This site on plant cytochrome b-c1 complex subunit 7 poses a mixed chemical problem. Its helices present greasy leucines and methionines among basic residues, while a neighboring loop is rich in tyrosines and aspartates. An antibody has to cover the nonpolar surface without burying polar groups that have no partner.

Target sequence: MSSFLQSLLDPKKSWLASLHMKALTTRLRKYGLRYDDLYDPYYDLDIKEALNRLPREIVDARNQRLKRAMDLSMKHEYLPEDLQKMQTPFRSYLQDMLALVKKERAEREALGALPLYQRTIP

Starting antibody Fv: VH: QVQLVQSGAEVKKPGASVKVSCKASGYEFTLYAIHWVRQAPGQGLEWMGYINLFLDITKYAQNFQDRVTMTRDTSISTAYMELSRLRSDDTAVYYCARDMGLFPTFNILDYWGQGTTVTVSS VL: DIVMSQSPSSLSASVGDRVTITCKSSQSLYDSLFKINGLAWYQQKPGKSPKLLIYWASSLQSGVPDRFSGSGSGTDFTLTISSLQPEDFATYYCQQYYRLPTFGQGTKLEIK

This is the structural model for those sequences.
């Protein structure tokens, strides 16, 4: 749920966001990355949980795209242009699961705000 | 040609707030994160946090979590850091720096602003 | 948070000397997926902002002279200057970026 992605749906902001989207799309294609690949699971438990729930094959593909992008970056190279054209940088695989994980966490926190859970440390 | 130009020096009293600006040029502003790092007189570098412009994610160092706010105005390619409830030990040079990285955890600071001196004295 | 410790805190050396500065982290900086270390070295001259020298522990930033080199893996890292030049007298910082960034306390390199 990036607010940048949501700004692309707002007509009042769309011309500036369209320019940024083109630049972002170009950079992702050059390295063979998807937007969803850029989320960091280490400091975001919702991302970590979402990745844990996804099919192994999707997570493995994510890891292979990241390895390829790192290798290209270290060599100061890009994908061949014909491969860049074949990329789908905004084909999402994480956003629906992330939304579900966040919704479930919010429901638990709402229940934790009720008298069912009392957290007191002497 | 990448350039980060910061706002001028500030003198503040304890308890006040300061807002430092960092204007970026020479690259696509929304494709990189901006970090804030401070340096007290005669001391080392202390990371304060970052704002990731393309994922719309902000992270703060734990020591600053309650007092720092990092924002941006993409229409003028400018990032901001605001530090509230200033103390005398907040006297420092405050730097903005661009994150080189493509990857979620690898925060390489390749270009730095010139620094903004903030003096907090009674 | 990952604590970074540099040694020495300061040293004096002459032009032409070979110097080494070490940096130790409280936990490994090695990323097993990418097979790299999340460590950078910065140079800072008085009154100036820091300048990136080395990233990924051993990769030389563009425009940095090849007398600078980085080595090490895991928790132990070294910055080496093979033949000091007058412009190399500065303070040097290591920084980990395996997680959210933290810096070493710095090493001041002074002319003898």
């Amino acid at each position: 749920m990036s607010s940048f992605l949501q700004s692309l749906l707002d007509p009042k902001k769309s011309w500036l966001a369209s320019l940024h989207m083109k630049a972002l799309t170009t950079r992702l294609r050059k390295y063979g990355l998807r937007y969803d690949d850029l989320y960091d699971p280490y400091y975001d438990l919702d991302i970590k949980e979402a990745l844990n729930r996804l099919p192994r094959e999707i997570v493995d593909a994510r890891n292979q795209r990241l390895k390829r992008a790192m290798d290209l970056s270290m060599k100061h190279e890009y994908l061949p242009e014909d491969l860049q054209k074949m990329q789908t940088p905004f084909r999402s695989y994480l956003q629906d699961m992330l939304a579900l994980v966040k919704k479930e966490r919010a429901e638990r926190e709402a229940l934790g705000a009720l008298p069912l859970y009392q957290r007191t440390i002497p | 040609q990448v350039q980060l130009v910061q706002s001028g020096a500030e003198v503040k009293k304890p308890g006040a707030s300061v807002k430092v600006s960092c204007k970026a040029s020479g690259y696509e502003f929304t494709l990189y994160a901006i970090h804030w790092v401070r340096q007290a007189p005669g001391q080392g570098l202390e990371w304060m946090g970052y704002i990731n412009l393309f994922l719309d994610i902000t992270k703060y160092a734990q020591n600053f979590q309650d007092r720092v706010t990092m924002t941006r105005d993409t229409s003028i390619s400018t990032a901001y850091m605001e530090l509230s409830r200033l103390r005398s030990d907040d006297t420092a040079v405050y730097y903005c720096a661009r994150d080189m990285g493509l990857f979620p955890t690898f925060n390489i600071l390749d270009y730095w602003g010139q620094g903004t001196t903030v003096t907090v004295s009674s | 948070d990952i604590v970074m410790s540099q040694s020495p805190s300061s040293l004096s050396a002459s032009v032409g000397d070979r110097v080494t500065i070490t940096c130790k982290s409280s936990q490994s900086l090695y990323d097993s997926l990418f097979k790299i270390n999340g460590l950078a070295w910065y140079q800072q001259k008085p009154g100036k902002s820091p300048k990136l020298l080395i990233y990924w522990a051993s990769s030389l930033q563009s425009g940095v002279p090849d007398r600078f080199s980085g080595s090490g893996s895991g928790t132990d890292f070294t910055l080496t200057i093979s033949s000091l030049q007058p412009e190399d007298f500065a303070t040097y910082y290591c920084q980990q970026y395996y997680r959210l960034p933290t810096f070493g306390q710095g090493t001041k390199l002074e002319i003898k």

Structures and outcomes alike are computed, so every verdict comes from a prediction and none from an experiment. Numbering is sequential along each chain, and each mutant is compared with the parent sequence, meaning the best design so far.

## Mutant 1

With glycine in place of heavy-chain Lys59 and leucine in place of light-chain Phe34, predicted binding is much weaker. Lys59 normally hydrogen-bonds to the backbone of target Tyr43, while Phe34 lies against target Leu66, Lys67 and Met70. The mutant has no reliable modelled pose, and either swap could be responsible.

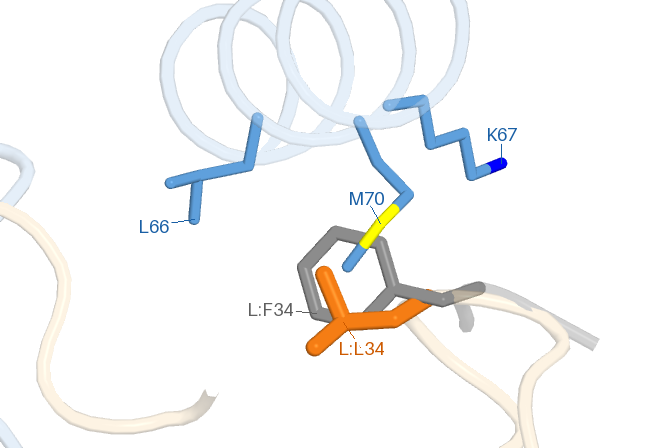
Leucine in place of light-chain Phe34 near target Leu66, Lys67 and Met70, with the old side chain gray, the new one orange and target residues blue. Dashes in these pictures mark polar contacts in a single prediction; the text follows the consensus of the predictions, so the two can differ.

## Mutant 2

Proline in place of heavy-chain Ile57 leaves predicted binding essentially unchanged. Neither residue touches the target consistently, which may explain the tolerance. The parent sequence keeps isoleucine.

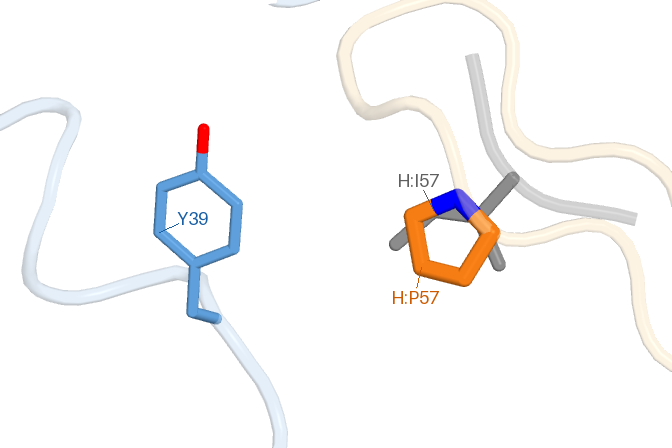
Proline in place of heavy-chain Ile57, with target Tyr39.

## Mutant 3

Tryptophan in place of heavy-chain Phe54, with proline in place of light-chain Ile36, ranks far lower. In the parent sequence, Phe54 touches target Leu38 and its backbone hydrogen-bonds to target Tyr35, while Ile36 covers target Met70 and Met74. The mutant cannot be placed with confidence. The larger ring may crowd its site, or proline may distort the light-chain loop.

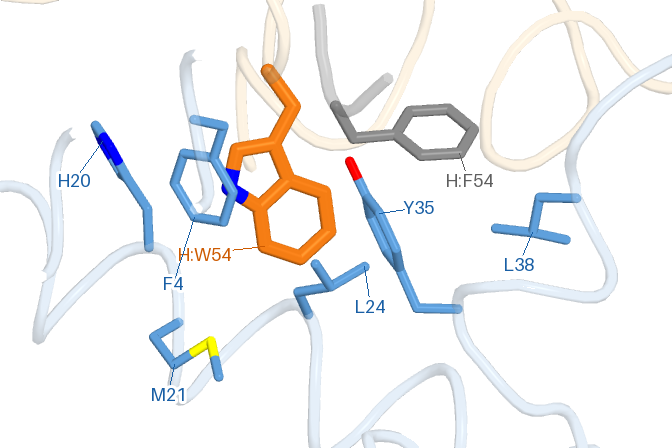
Tryptophan in place of heavy-chain Phe54, overlaid near target Leu24, Tyr35 and Leu38.

## Mutant 4

Glutamate in place of heavy-chain Thr30 is predicted to impair binding. Both residues touch target His20, but the pose shifts. Light-chain Ile36 leaves target Met70 and Met74, and light-chain Leu33 leaves target Lys67. New contacts, including a hydrogen bond from heavy-chain Tyr32 to target Arg27, apparently fail to compensate.

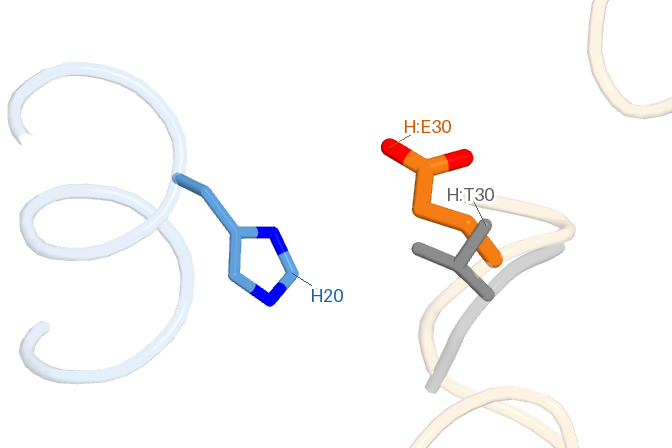
Glutamate in place of heavy-chain Thr30, beside target His20.

## Mutant 5

Predicted affinity is far lower with tryptophan in place of both heavy-chain Phe54 and light-chain Leu33. The original residues rest on target Leu38 and on target Asn63 and Lys67, respectively, and no dependable pose emerges for the mutant. Both mutants carrying Trp54 fare badly, which makes bulk there suspect, although neither isolates it.

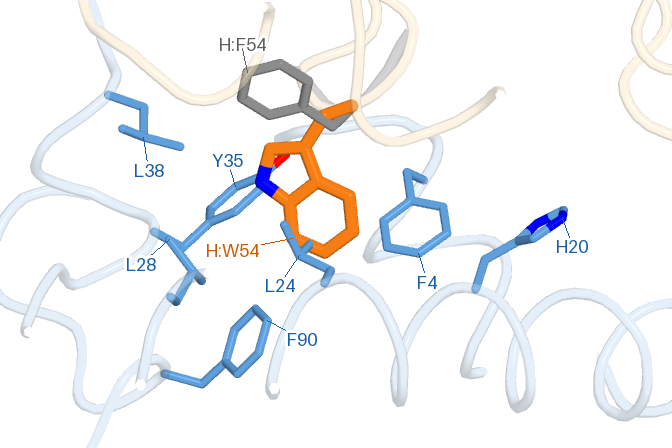
Tryptophan in place of heavy-chain Phe54, overlaid near target His20, Leu24, Tyr35 and Leu38.

## Mutant 6

Asparagine in place of heavy-chain Leu31, plus aspartate in place of light-chain Arg99, is computed to be strongly unfavorable. Leu31 ordinarily nestles against target Ala23, Leu24 and Arg27. Arg99 lies along target Tyr42 and Tyr43, hydrogen-bonding to the former. The short polar replacements may cover these surfaces poorly, but the mutant's pose is too uncertain to tell.

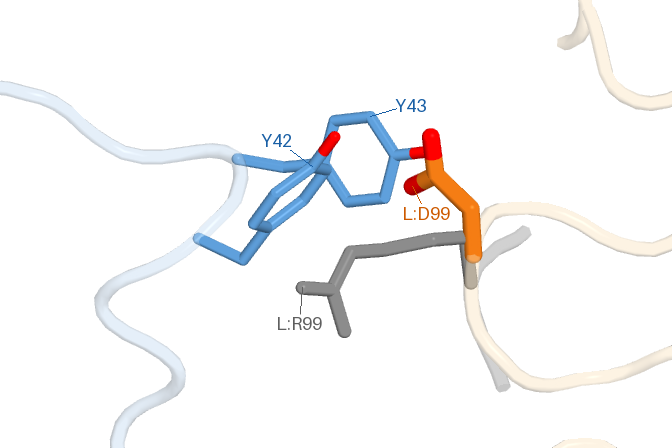
Aspartate in place of light-chain Arg99, overlaid near target Tyr42 and Tyr43.

## Mutant 7

Glutamate in place of heavy-chain Leu31, with isoleucine in place of light-chain Leu100, ranks lower. In a shifted pose, Glu31 keeps target Arg27 but loses target Ala23 and Leu24, and Ile100 only grazes target Tyr43, which leucine contacts fully. No salt bridge to the arginine appears, so the charge probably brings little in exchange for the lost nonpolar contact.

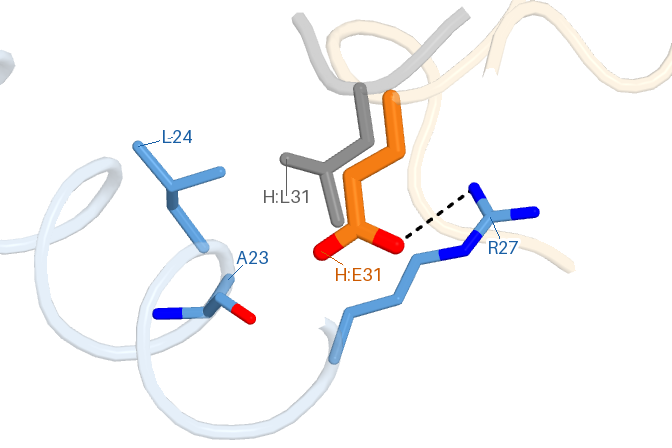
Glutamate in place of heavy-chain Leu31, with target Ala23, Leu24 and Arg27.

## Mutant 8

With tyrosine in place of heavy-chain Leu31 and isoleucine again in place of light-chain Leu100, predicted binding is far weaker. Tyr31 retains leucine's neighbors and hydrogen-bonds to the backbone of target Ala23 and Leu24, while Ile100 still meets target Tyr43. The backbone hydrogen bond to target Arg27 disappears, as does light-chain Arg99's contact with target Tyr43, but that tyrosine gains other partners. The contacts do not explain so large a drop.

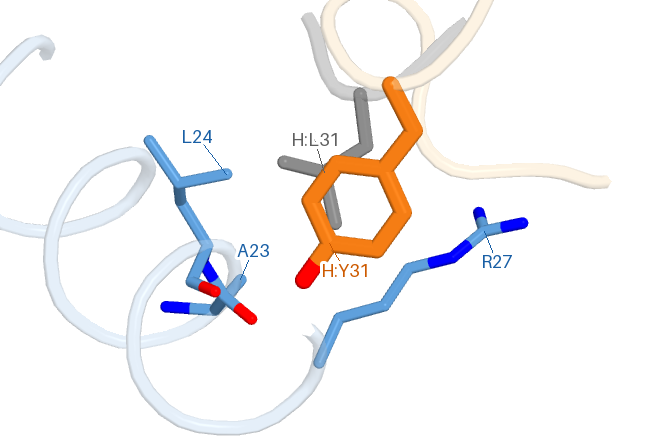
Tyrosine in place of heavy-chain Leu31, with target Ala23, Leu24 and Arg27.

## Mutant 9

Combining glutamate in place of heavy-chain Thr30 with glycine in place of light-chain Phe34 lowers predicted affinity. Glu30 scarcely reaches target His20, and Gly34 gives up the ring's contacts with target Leu66, Lys67 and Met70. Because Glu30 is unfavorable alone, the cost of losing the ring is unclear.

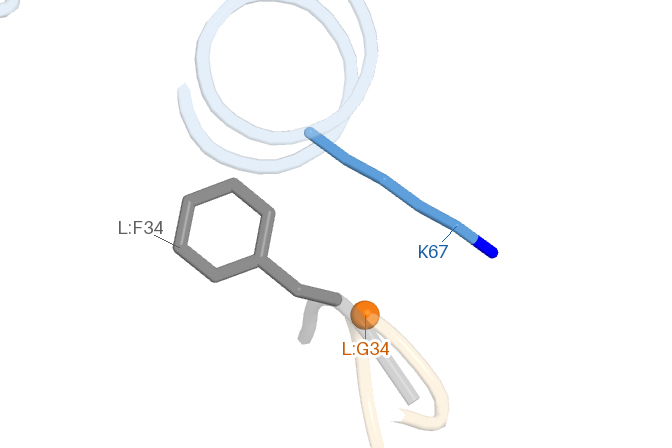
Glycine in place of light-chain Phe34, near target Lys67.

## Mutant 10

Isoleucine in place of heavy-chain Leu102 and tyrosine in place of heavy-chain Pro104 are together predicted to impair binding severely. Position 102 keeps target Tyr31 but loses target Leu33. Tyr104 meets target Asp40 and Pro41, whereas proline spans target Leu38 through Asp40. The pose shifts, costing contacts with target His20 and Ala23, perhaps because the swaps reshape CDR-H3.

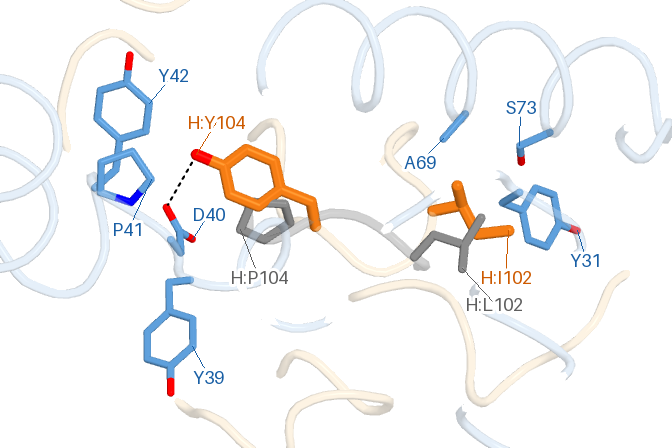
Isoleucine and tyrosine in place of heavy-chain Leu102 and Pro104, with target Tyr31, Asp40 and Pro41.

## Mutant 11

The mutant with leucine in place of heavy-chain Phe54 and glycine in place of heavy-chain Leu102 ranks much lower. Its placement on the target is unresolved. Glycine removes the side chain that meets target Tyr31 and Leu33 and may loosen CDR-H3, though the swap beside target Leu38 could also contribute.

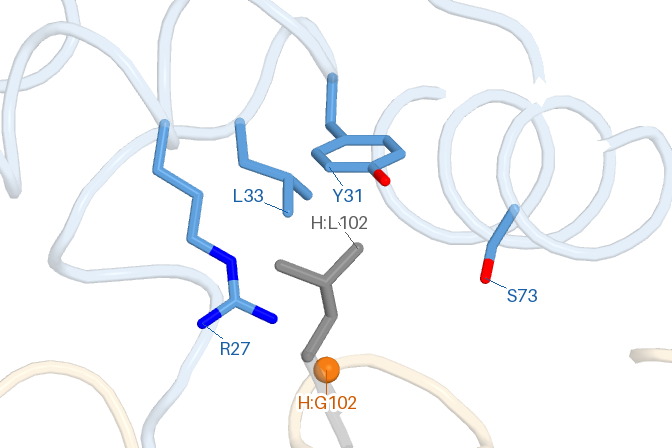
Glycine in place of heavy-chain Leu102, overlaid near target Arg27, Tyr31 and Leu33.

## Mutant 12

Asparagine in place of heavy-chain Asp56 is computed to be roughly neutral. Aspartate's hydrogen bond and packing with target Ser3 vanish, suggesting they contribute little. The parent sequence is still the starting design.

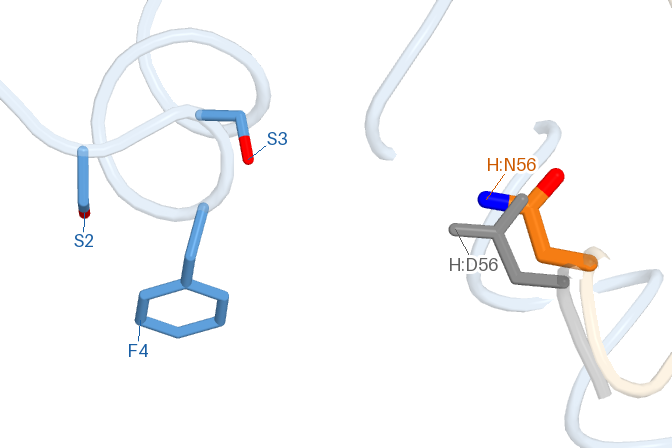
Asparagine in place of heavy-chain Asp56, with target Ser2, Ser3 and Phe4.

## Mutant 13

With asparagine in place of light-chain Asp31 and threonine in place of light-chain Ile36, predicted binding is stronger. Position 31 has no stable target contact before or after, and Thr36 merely brushes target Met70, where isoleucine covers it and target Met74. Elsewhere, heavy-chain Asn107 gains a hydrogen bond to target Tyr43 and light-chain Leu33 reaches target Leu66, while other contacts lapse. The benefit may be indirect and cannot be assigned to either swap. Both enter the parent sequence.

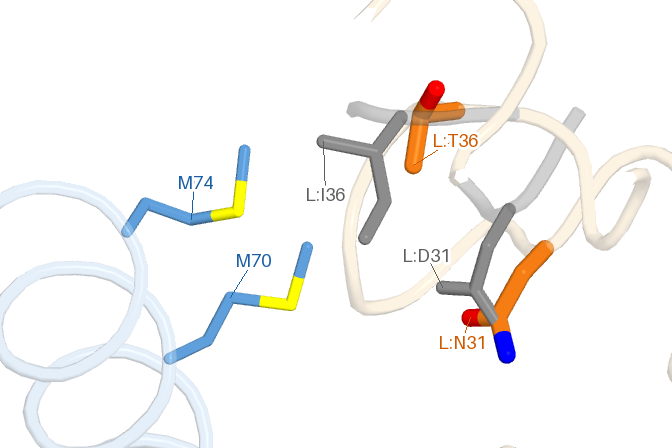
Asparagine and threonine in place of light-chain Asp31 and Ile36, with target Met70 and Met74.

## Mutant 14

Valine in place of heavy-chain Phe54, with arginine in place of heavy-chain Phe106, is predicted to improve binding. Val54 preserves the backbone hydrogen bond to target Tyr35 and now sits against target Leu24 and Tyr35 instead of Leu38. Position 106 trades contact with target Met70 for a hydrogen bond to the backbone of target Leu38. A more compact fit, the new polar link or both may help. Both swaps are carried forward.

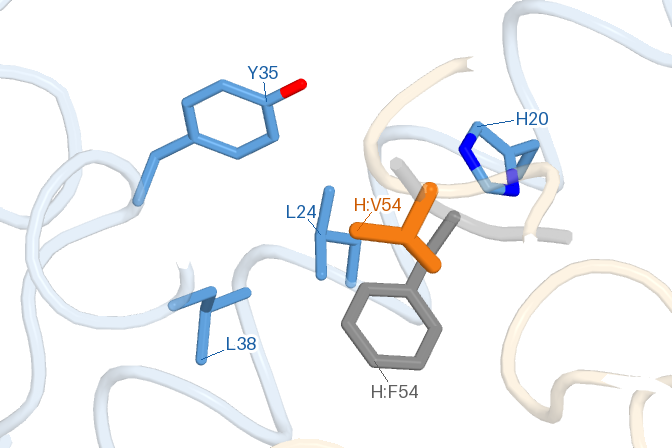
Valine in place of heavy-chain Phe54, with target His20, Leu24, Tyr35 and Leu38.

## Mutant 15

Glycine in place of heavy-chain Asn107 gives higher predicted affinity. The hydrogen bond to target Tyr43 and most of the packing there are lost, but heavy-chain Tyr50 now meets that ring. Heavy-chain Lys59 gains a salt bridge with target Asp44, and heavy-chain Leu31 recovers its backbone hydrogen bond to target Arg27, although heavy-chain Tyr32 loses its own bond there. Glycine plausibly supplies room or flexibility for its neighbors to settle. The swap is kept.

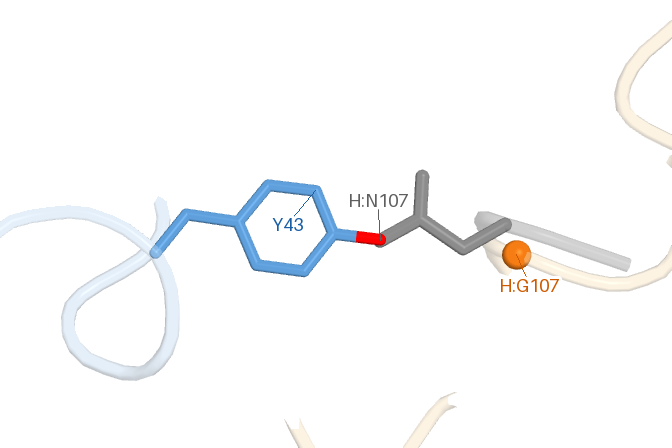
Glycine in place of heavy-chain Asn107, beside target Tyr43.

## What the predictions favor

Mutant 15 is the best design overall, ranking far above the start with a confidently predicted interface. It carries light-chain Asn31 and Thr36 and heavy-chain Val54, Arg106 and Gly107.

Final sequence: VH: QVQLVQSGAEVKKPGASVKVSCKASGYEFTLYAIHWVRQAPGQGLEWMGYINLVLDITKYAQNFQDRVTMTRDTSISTAYMELSRLRSDDTAVYYCARDMGLFPTRGILDYWGQGTTVTVSS VL: DIVMSQSPSSLSASVGDRVTITCKSSQSLYNSLFKTNGLAWYQQKPGKSPKLLIYWASSLQSGVPDRFSGSGSGTDFTLTISSLQPEDFATYYCQQYYRLPTFGQGTKLEIK

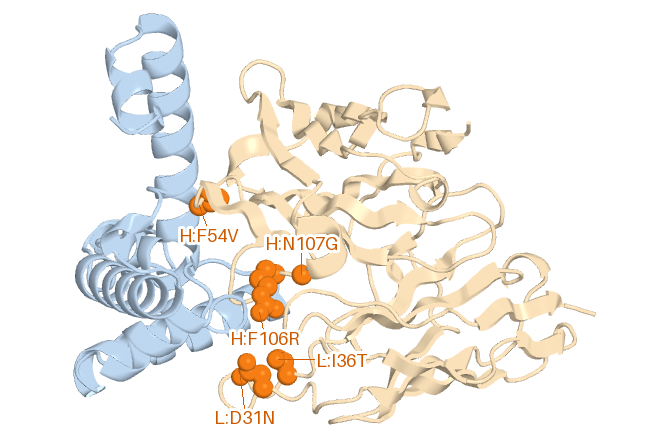
The whole final complex, with the target pale blue, the binder pale orange and side chains that differ from the start as orange spheres.

Along the target's helices, the predictions favor nonpolar cover. Heavy-chain Leu31 meets target Ala23, Leu24 and Arg27, with compact heavy-chain Val54 nearby and heavy-chain Leu55 and Leu102 on target Leu38. Heavy-chain Phe103 and Pro104 join light-chain Leu33, Phe34 and Trp56 over the stretch from target Asn63 to Met74.

At the target's acidic, aromatic loop, the favored design offers positive charges and rings. Heavy-chain Arg106 and Lys59 pair with target Asp40 and Asp44, respectively. Light-chain Asn31 now hydrogen-bonds to target Tyr42, and heavy-chain Tyr50 and light-chain Leu100 contact target Tyr43.

The single swaps favor glycine over asparagine at heavy-chain 107 and threonine over glutamate at heavy-chain 30. Paired swaps argue, less certainly, against tryptophan at heavy-chain 54, polar or bulky replacements for heavy-chain Leu31, and disturbing heavy-chain Lys59, Leu102 or Pro104.